Designing a nanobody against a GAF domain-containing protein

A tryptophan on a short helix is the landmark of this site on a GAF domain-containing protein from Alphaproteobacteria. Around it lie strands and loops carrying hydrophobic and charged side chains. The binder is a 125-residue nanobody. Every structure and binding outcome described here is computed, and none is measured.

Target sequence: MNDRLDPLAPIAETLARDARPEAAFAAVEGALQTLLGHRLFTVLLCRPSDEVERAYSSDPANYPLGGRKRFASTPWGELVLKRRQPFLGPDRAALRWAYADHALIESLGLGSAMNVCVEHGGDLLAVLALLHEEGHFHDPRQVATVRAVTPFLIPALHALRG

Starting nanobody: QVQLVESGGGSVQAGGSLRLSCAASGSTISDNDMGWFRQAPGKEREGVAALGGFFFSVYYADSVKGRFTVSLDNAKNTVYLQMNSLKPEDTALYYCAAREGSSGDYTPGSGYYYWGQGTQVTVSA

Predicted complex (target, then binder):
Amino acid sequence: MNDRLDPLAPIAETLARDARPEAAFAAVEGALQTLLGHRLFTVLLCRPSDEVERAYSSDPANYPLGGRKRFASTPWGELVLKRRQPFLGPDRAALRWAYADHALIESLGLGSAMNVCVEHGGDLLAVLALLHEEGHFHDPRQVATVRAVTPFLIPALHALRG
Amino acid sequence: QVQLVESGGGSVQAGGSLRLSCAASGSTISDNDMGWFRQAPGKEREGVAALGGFFFSVYYADSVKGRFTVSLDNAKNTVYLQMNSLKPEDTALYYCAAREGSSGDYTPGSGYYYWGQGTQVTVSA
């Protein structure tokens, strides 16, 4: 038997006790910290108006909440926002392709990243971002781990989406 | 035409805190890159922080990292600069500035062309 706590059990406990969207995001962040490790975790809410807004950030000083932007018409936006495919960037070159703020990312000591969509009923509700040092995120199985916890966020995302 | 109005300046002793506000009108803050700049007497104006790019992230000058924090309120169309652990070296006239936003480089530098009138921050030893 696994004597370590199941990293997913705290998410379920939190969702049962606390209806605030922030609590769900924090619980999922905590579980993903145990399962994969990360140095930055954010949630971009995707509104029906084709706008994104950051709903959660583990580093609000550099990645504050709010700020509504229209969907990007960049190659990253096509991949993630329109095609709903994960992004997995194992190094700084991949992040420079994906993220206009790559200089900030590098200054924070970060160099690998993933983006994972949260979907429900055919709708894109949000995009998760996880970042870490170069080489940390590199394996599609890490993406699968993140995808497995995304359903826990659906109630919180619907509550914020309006 | 974007108009910017700063407020929240004042005098404080070293170690204290102040929060500056930049209320925007004529455009939404989300459509712009927003920057905080400062100019001390006898010195060139310098960039302090900027909020922008597609991911709407914040770049900080090394001299203020860890002490200053940018935040925003979409409903009030306002950007804030929370200044903690203030030092006499932070004494300056603080400006909010804006330019049309893009997915490109938004670090505080050239290309900001809407400016507020400034708000004075004075930090005494």
């Amino acid at each position: 038997m696994n004597d370590r706590l199941d990293p997913l059990a705290p998410i379920a406990e939190t969702l049962a006790r606390d209806a605030r969207p922030e609590a769900a995001f924090a619980a999922v962040e905590g579980a993903l910290q145990t399962l994969l490790g990360h140095r930055l975790f954010t949630v971009l809410l995707c509104r029906p108006s084709d706008e994104v807004e950051r709903a959660y950030s583990s580093d609000p000083a550099n990645y504050p909440l709010g700020g509504r932007k229209r969907f990007a018409s960049t190659p990253w936006g096509e991949l993630v926002l329109k095609r709903r495919q994960p992004f997995l960037g194992p190094d700084r070159a991949a992040l420079r392709w994906a993220y206009a703020d790559h200089a900030l990312i590098e200054s924070l000591g970060l160099g690998s990243a993933m983006n994972v969509c949260v979907e429900h009923g055919g709708d894109l509700l949000a995009v998760l971002a996880l970042l870490h040092e170069e080489g940390h995120f590199h394996d599609p199985r890490q993406v699968a781990t993140v995808r497995a916890v995304t359903p826990f966020l659906i109630p919180a995302l619907h509550a914020l989406r309006g | 035409q974007v108009q910017l109005v700063e407020s929240g300046g004042g005098s404080v002793q070293a170690g204290g805190s102040l929060r500056l506000s930049c209320a925007a009108s004529g455009s939404t803050i989300s459509d712009n890159d927003m920057g905080w700049f400062r100019q001390a007497p006898g010195k060139e104006r310098e960039g302090v922080a900027a909020l922008g790019g597609f991911f709407f992230s914040v770049y900080y000058a090394d001299s203020v990292k860890g002490r200053f924090t940018v935040s925003l309120d979409n409903a009030k169309n306002t950007v804030y600069l929370q200044m903690n652990s203030l030092k006499p070296e932070d004494t300056a006239l603080y400006y909010c500035a804006a330019r049309e936003g893009s997915s490109g480089d938004y670090t505080p530098g050239s290309g900001y062309y809407y400016w507020g009138q400034g708000t004075q921050v004075t930090v005494s030893a």

Numbering runs sequentially along each chain, without an antibody numbering scheme. All mutations are in the binder. At the start, its CDR2 loop makes most of the contacts, with F54 and F55 against that tryptophan, target W76. Each variant is built from the running best and compared with it.

Variant 1. What does F55Y do? Binder F55 rests against target L44, W76 and Y99, and its backbone hydrogen-bonds to target R54. Prediction: the modelled interaction gets weaker, and the starting design stays. No reliable pose emerges, but the added hydroxyl may be hard to accommodate among these largely nonpolar neighbours.

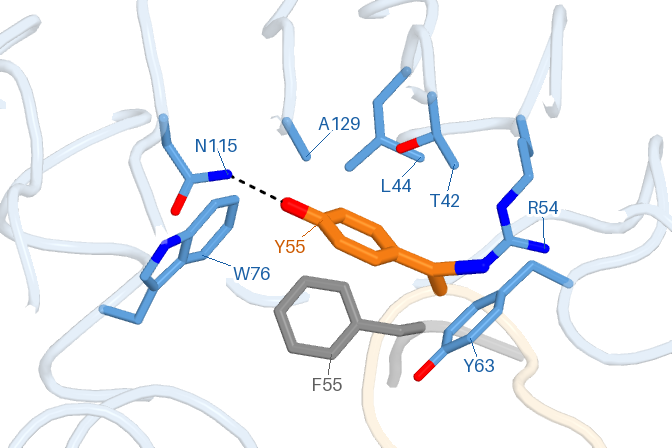
F55Y near target L44, R54 and W76, with the old side chain gray, the new one orange and target residues blue. The close-ups each come from a single predicted structure, whose polar contacts are dashed; the text counts only contacts that most of the models share.

Variant 2. What follows from G109F, at a CDR3 glycine with no steady target contact? Prediction: the modelled interaction gets much stronger, and G109F is carried forward. F109 has no steady contact either. Binder N74 gains a hydrogen bond to the target G66 backbone, while binder S30 loses its bonds to target R68 and K69. These changes do not explain the gain; a bulkier, less flexible residue may steady CDR3.

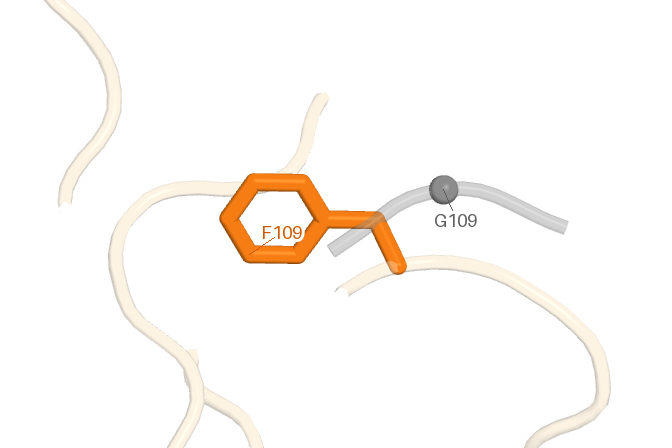
G109F, with no target residue close enough to be drawn.

Variant 3. How does S103D fare, given that this CDR3 serine only grazes target K69? Prediction: the modelled interaction is essentially unchanged, so the running best stands. The aspartate brushes target T74 and A100 and forms no salt bridge with the lysine, which may be why its charge adds little.

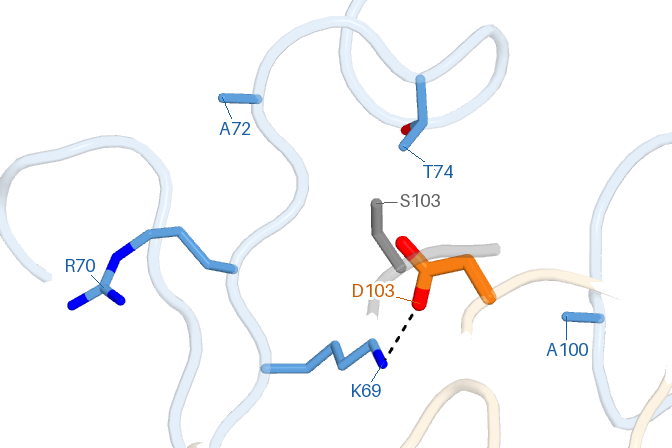
S103D with target K69, T74 and A100.

Variant 4. What happens with L51V+F54I+F55H in CDR2? Binder L51 touches target P64, F54 lies against target F71, W76 and A100, and F55 meets target L44, F71, W76 and Y99. Prediction: a weaker modelled interaction, and the mutations are dropped. V51 keeps P64, but I54 holds only F71. H55 turns toward target Y99, A100 and D101, hydrogen-bonding to the A100 backbone. Neither reaches W76 any longer, a plausible cost, though no single mutation can be blamed.

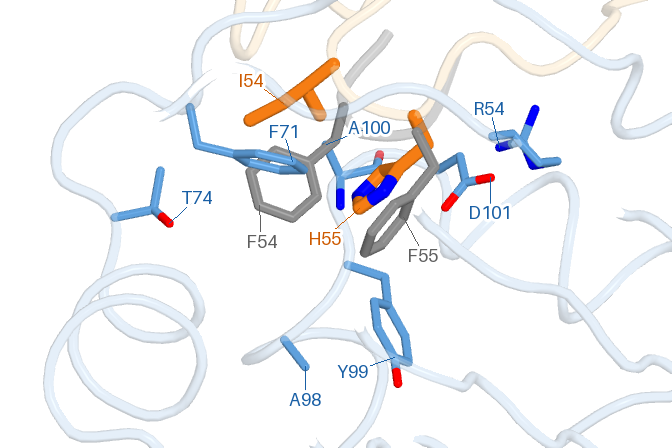
F54I and F55H with target F71, Y99, A100 and D101.

Variant 5. What does S30N+N32Y+S103D bring? In CDR1, binder S30 leans on target R68 and N32 has no steady partner, while S103 grazes target K69. Prediction: the modelled interaction gets stronger, and all three mutations join the running best. N30 lies against target G67 and R68 and hydrogen-bonds to the R68 backbone and, through its own backbone, to K69. Y32 and D103 touch the target only lightly, and binder F54 regains target V52, K69 and A72. Since S103D alone changed little, the CDR1 pair may be responsible, but their shares cannot be separated.

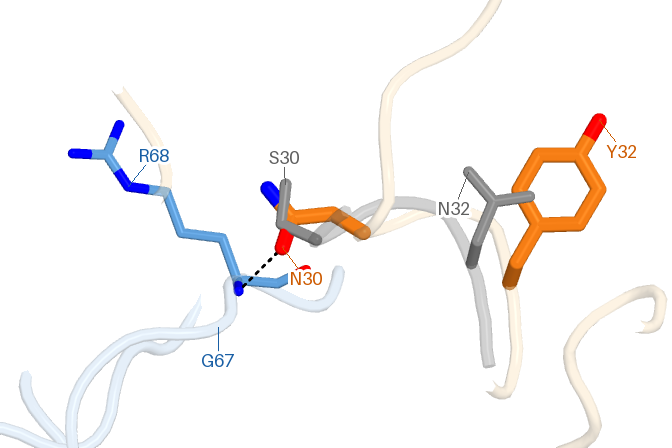
S30N and N32Y beside target G67 and R68.

Variant 6. What is the effect of Y59I, where the CDR2 tyrosine sits against target L104? Prediction: the modelled interaction strengthens, making this the running best. I59 keeps that contact. In the binder framework, L72 moves from target G67 to P64, and N74 gains a hydrogen bond to target E53. A compact aliphatic side chain may fit the leucine better and let the framework settle.

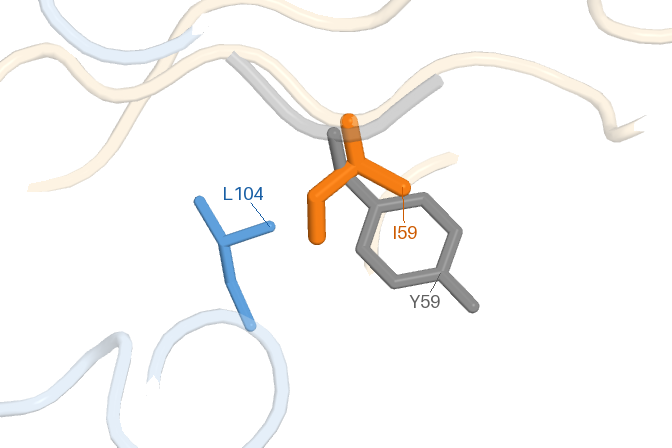
Y59I next to target L104.

Variant 7. How does N30Y+F55Y+V58R compare? Binder N30 bonds to target R68 and K69, and F55 sits among target L44, W76 and Y99. V58 pairs its backbone with target N62 and touches P64. Prediction: the modelled interaction is far weaker, and the variant is set aside. There is no dependable pose to inspect. F55Y was unfavourable alone, and the larger residues at 30 and 58 may add crowding.

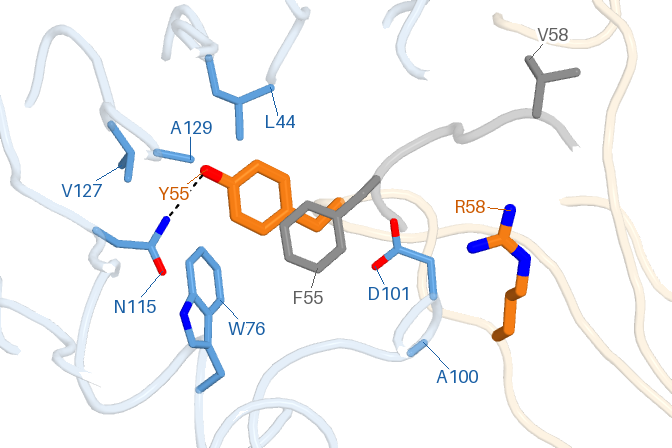
F55Y and V58R with target L44, W76, A100 and D101.

Variant 8. What about V58T by itself, trading a methyl for a hydroxyl against target N62 and P64? Prediction: the modelled interaction weakens sharply, so valine stays. T58 keeps the old contacts and adds hydrogen bonds to the backbone of target A61 and N62. However, binder L72 leaves target P64, and binder N74 loses target E53. The new bonds may not repay the cost of taking a hydroxyl out of water and placing it beside a proline.

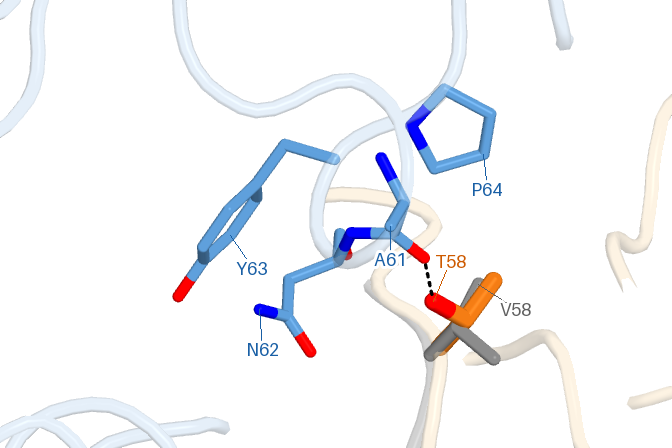
V58T with target A61, N62, Y63 and P64.

Variant 9. What does the extra methyl of S57T do? Binder S57 nestles against target Y63 and D101 and hydrogen-bonds to the aspartate. Prediction: a much weaker modelled interaction, and serine is retained. T57 touches target Y63 and L104 but no longer bonds to D101, and binder F54 loses target V52 and K69. Branching probably keeps the hydroxyl from reaching its partner in this tight space.

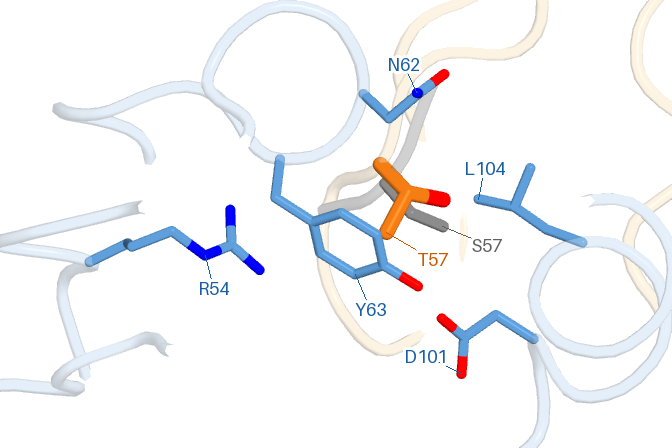
S57T with target Y63, D101 and L104.

Variant 10. How does F56I fare, where the binder's ring lies along target G67 and K69? Prediction: the modelled interaction holds about level, and the running best keeps F56. I56 covers the same residues and adds a backbone hydrogen bond to target R54. A nonpolar side chain seems sufficient here, with or without a ring.

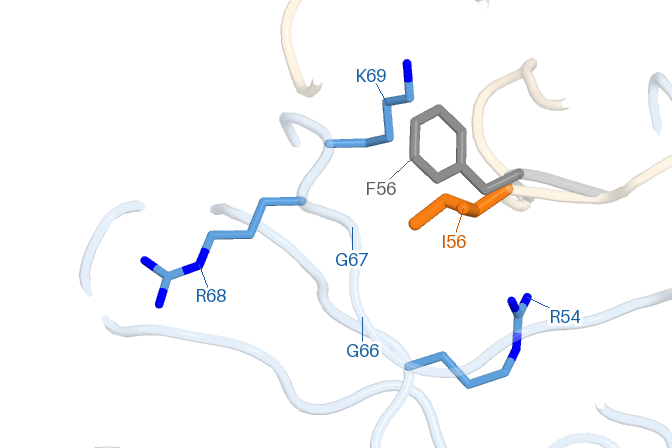
F56I with target R54, G67 and K69.

Variant 11. What comes of N30D+F55Y+Y106M? Binder N30 holds target R68 and K69, F55 contacts target L44, W76 and Y99, and Y106 in CDR3 skims target A100. Prediction: the modelled interaction gets weaker, and nothing is carried forward. The pose shifts. Y55 leaves W76 and Y99, hydrogen-bonds to target T42, and lies among target L44, Y63, I105, A129 and L131. D30 loses R68, M106 grazes target A103, and binder D33 comes close to the like-charged target D101. The hydroxyl may pull the loop out of place, although the three effects are entangled.

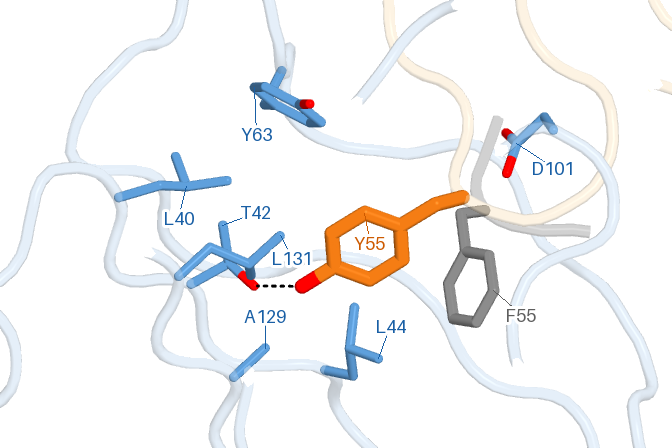
F55Y with target T42, L44, Y63, A129 and L131.

Variant 12. What does F54Y+S57H+V58M do to CDR2? Binder F54 spans target V52, K69, F71, A72 and W76, S57 bonds to target D101, and V58 lies on target N62 and P64. Prediction: the modelled interaction becomes far weaker, leaving the running best in place. No trustworthy pose is found, so the cause is uncertain. Even small changes at 57 and 58 were costly, and larger residues may fit poorly too.

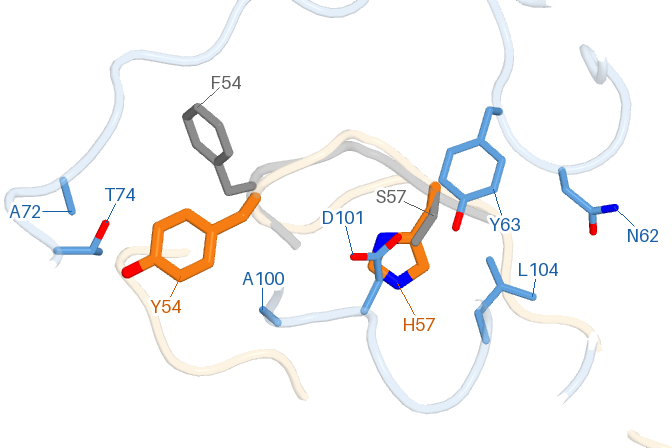
F54Y and S57H with target Y63, A72, D101 and L104.

Variant 13. What is the result of F56S+S57Y+D103I? Binder F56 covers target G67 and K69, S57 sits by target Y63 and D101, and D103 now rests on target T74. Prediction: again the modelled interaction is much weaker, and the mutations are discarded. Without a reliable pose, one can only suspect crowding at 57 or lost nonpolar cover at 56.

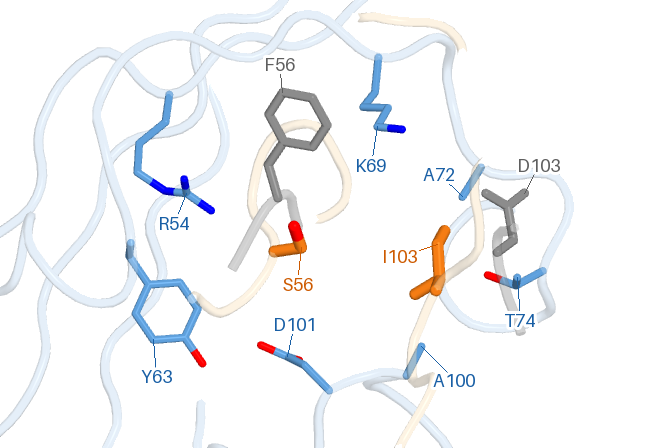
D103I and F56S, laid onto the earlier design's pose, with target K69, T74 and A100.

Variant 14. What happens when D103G removes the side chain that touches target T74? Prediction: the modelled interaction weakens, so aspartate remains. G103 has no steady contact, and binder F54 slips from target K69 and A72. Serine and aspartate performed alike earlier, so lost packing or added loop flexibility is a likelier reason than lost charge.

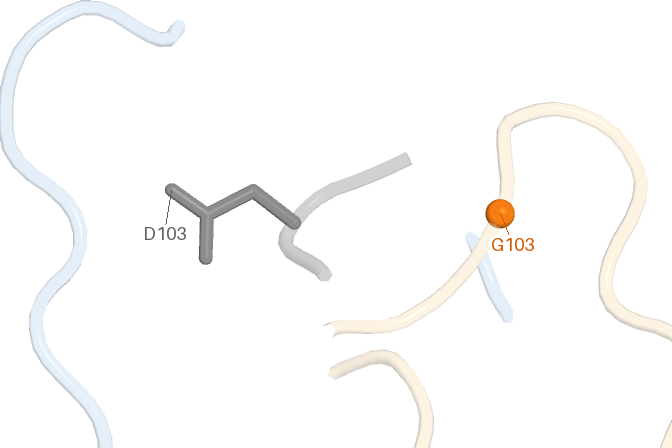
D103G, with the old binder laid onto the new pose and no target residue close enough to be drawn.

Variant 15. How does G53Y+G104W+Y106M fare? Binder G53 just reaches target K69, while G104 and Y106 skim target A100. Prediction: the modelled interaction gets far weaker, and the running best is kept. Y53 lies against K69 and bonds to it through its backbone, M106 meets target A100 and D101, and W104 finds no steady partner. Binder F54 loses target V52, K69 and F71. Replacing the glycines may distort the loops, but no mutation is tested alone.

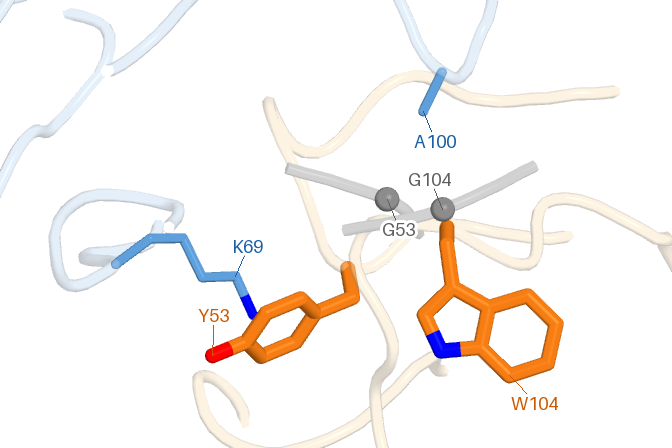
G53Y and G104W with target K69 and A100.

The best design overall is variant 6, which carries S30N+N32Y+Y59I+S103D+G109F. Its modelled interaction is far stronger than that of the starting nanobody, and its interface is predicted with confidence.

Final sequence: QVQLVESGGGSVQAGGSLRLSCAASGSTINDYDMGWFRQAPGKEREGVAALGGFFFSVIYADSVKGRFTVSLDNAKNTVYLQMNSLKPEDTALYYCAAREGSDGDYTPFSGYYYWGQGTQVTVSA

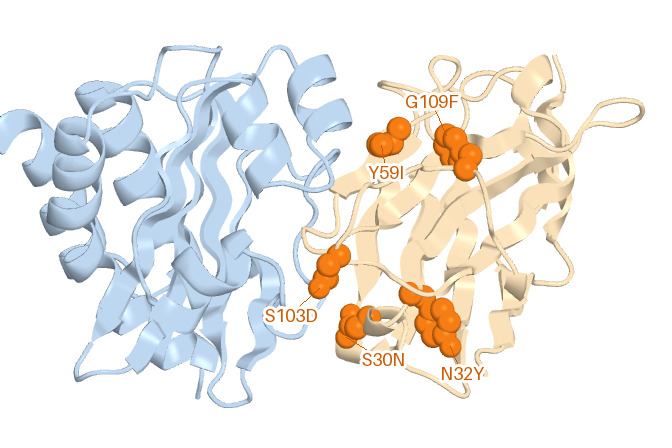
The whole final complex, with the target pale blue, the binder pale orange and side chains that differ from the start as orange spheres.

What does this target want from a binder? The predictions favor an interface carried by CDR2, with phenylalanines at 54 and 55 against target W76 and its hydrophobic neighbours. Position 56 accepts phenylalanine or isoleucine. Position 57 favors a small serine that bonds to target D101, 58 a nonpolar valine beside target P64, and 59 isoleucine against target L104.

Around that core, the favored design has binder N30 bonding to target R68 and K69, accompanied by Y32, and framework residues Y60, T69, L72 and N74 lying along the target loop from A61 to G67 and nearby E53. In CDR3, the predictions favor serine or aspartate at 103 and phenylalanine at 109, even without a steady contact there. They disfavor tyrosine at 55, threonine at 57 or 58, glycine at 103, and combinations that add bulk at 53, 57 or 58. An extra hydrogen bond is no guarantee of stronger predicted binding.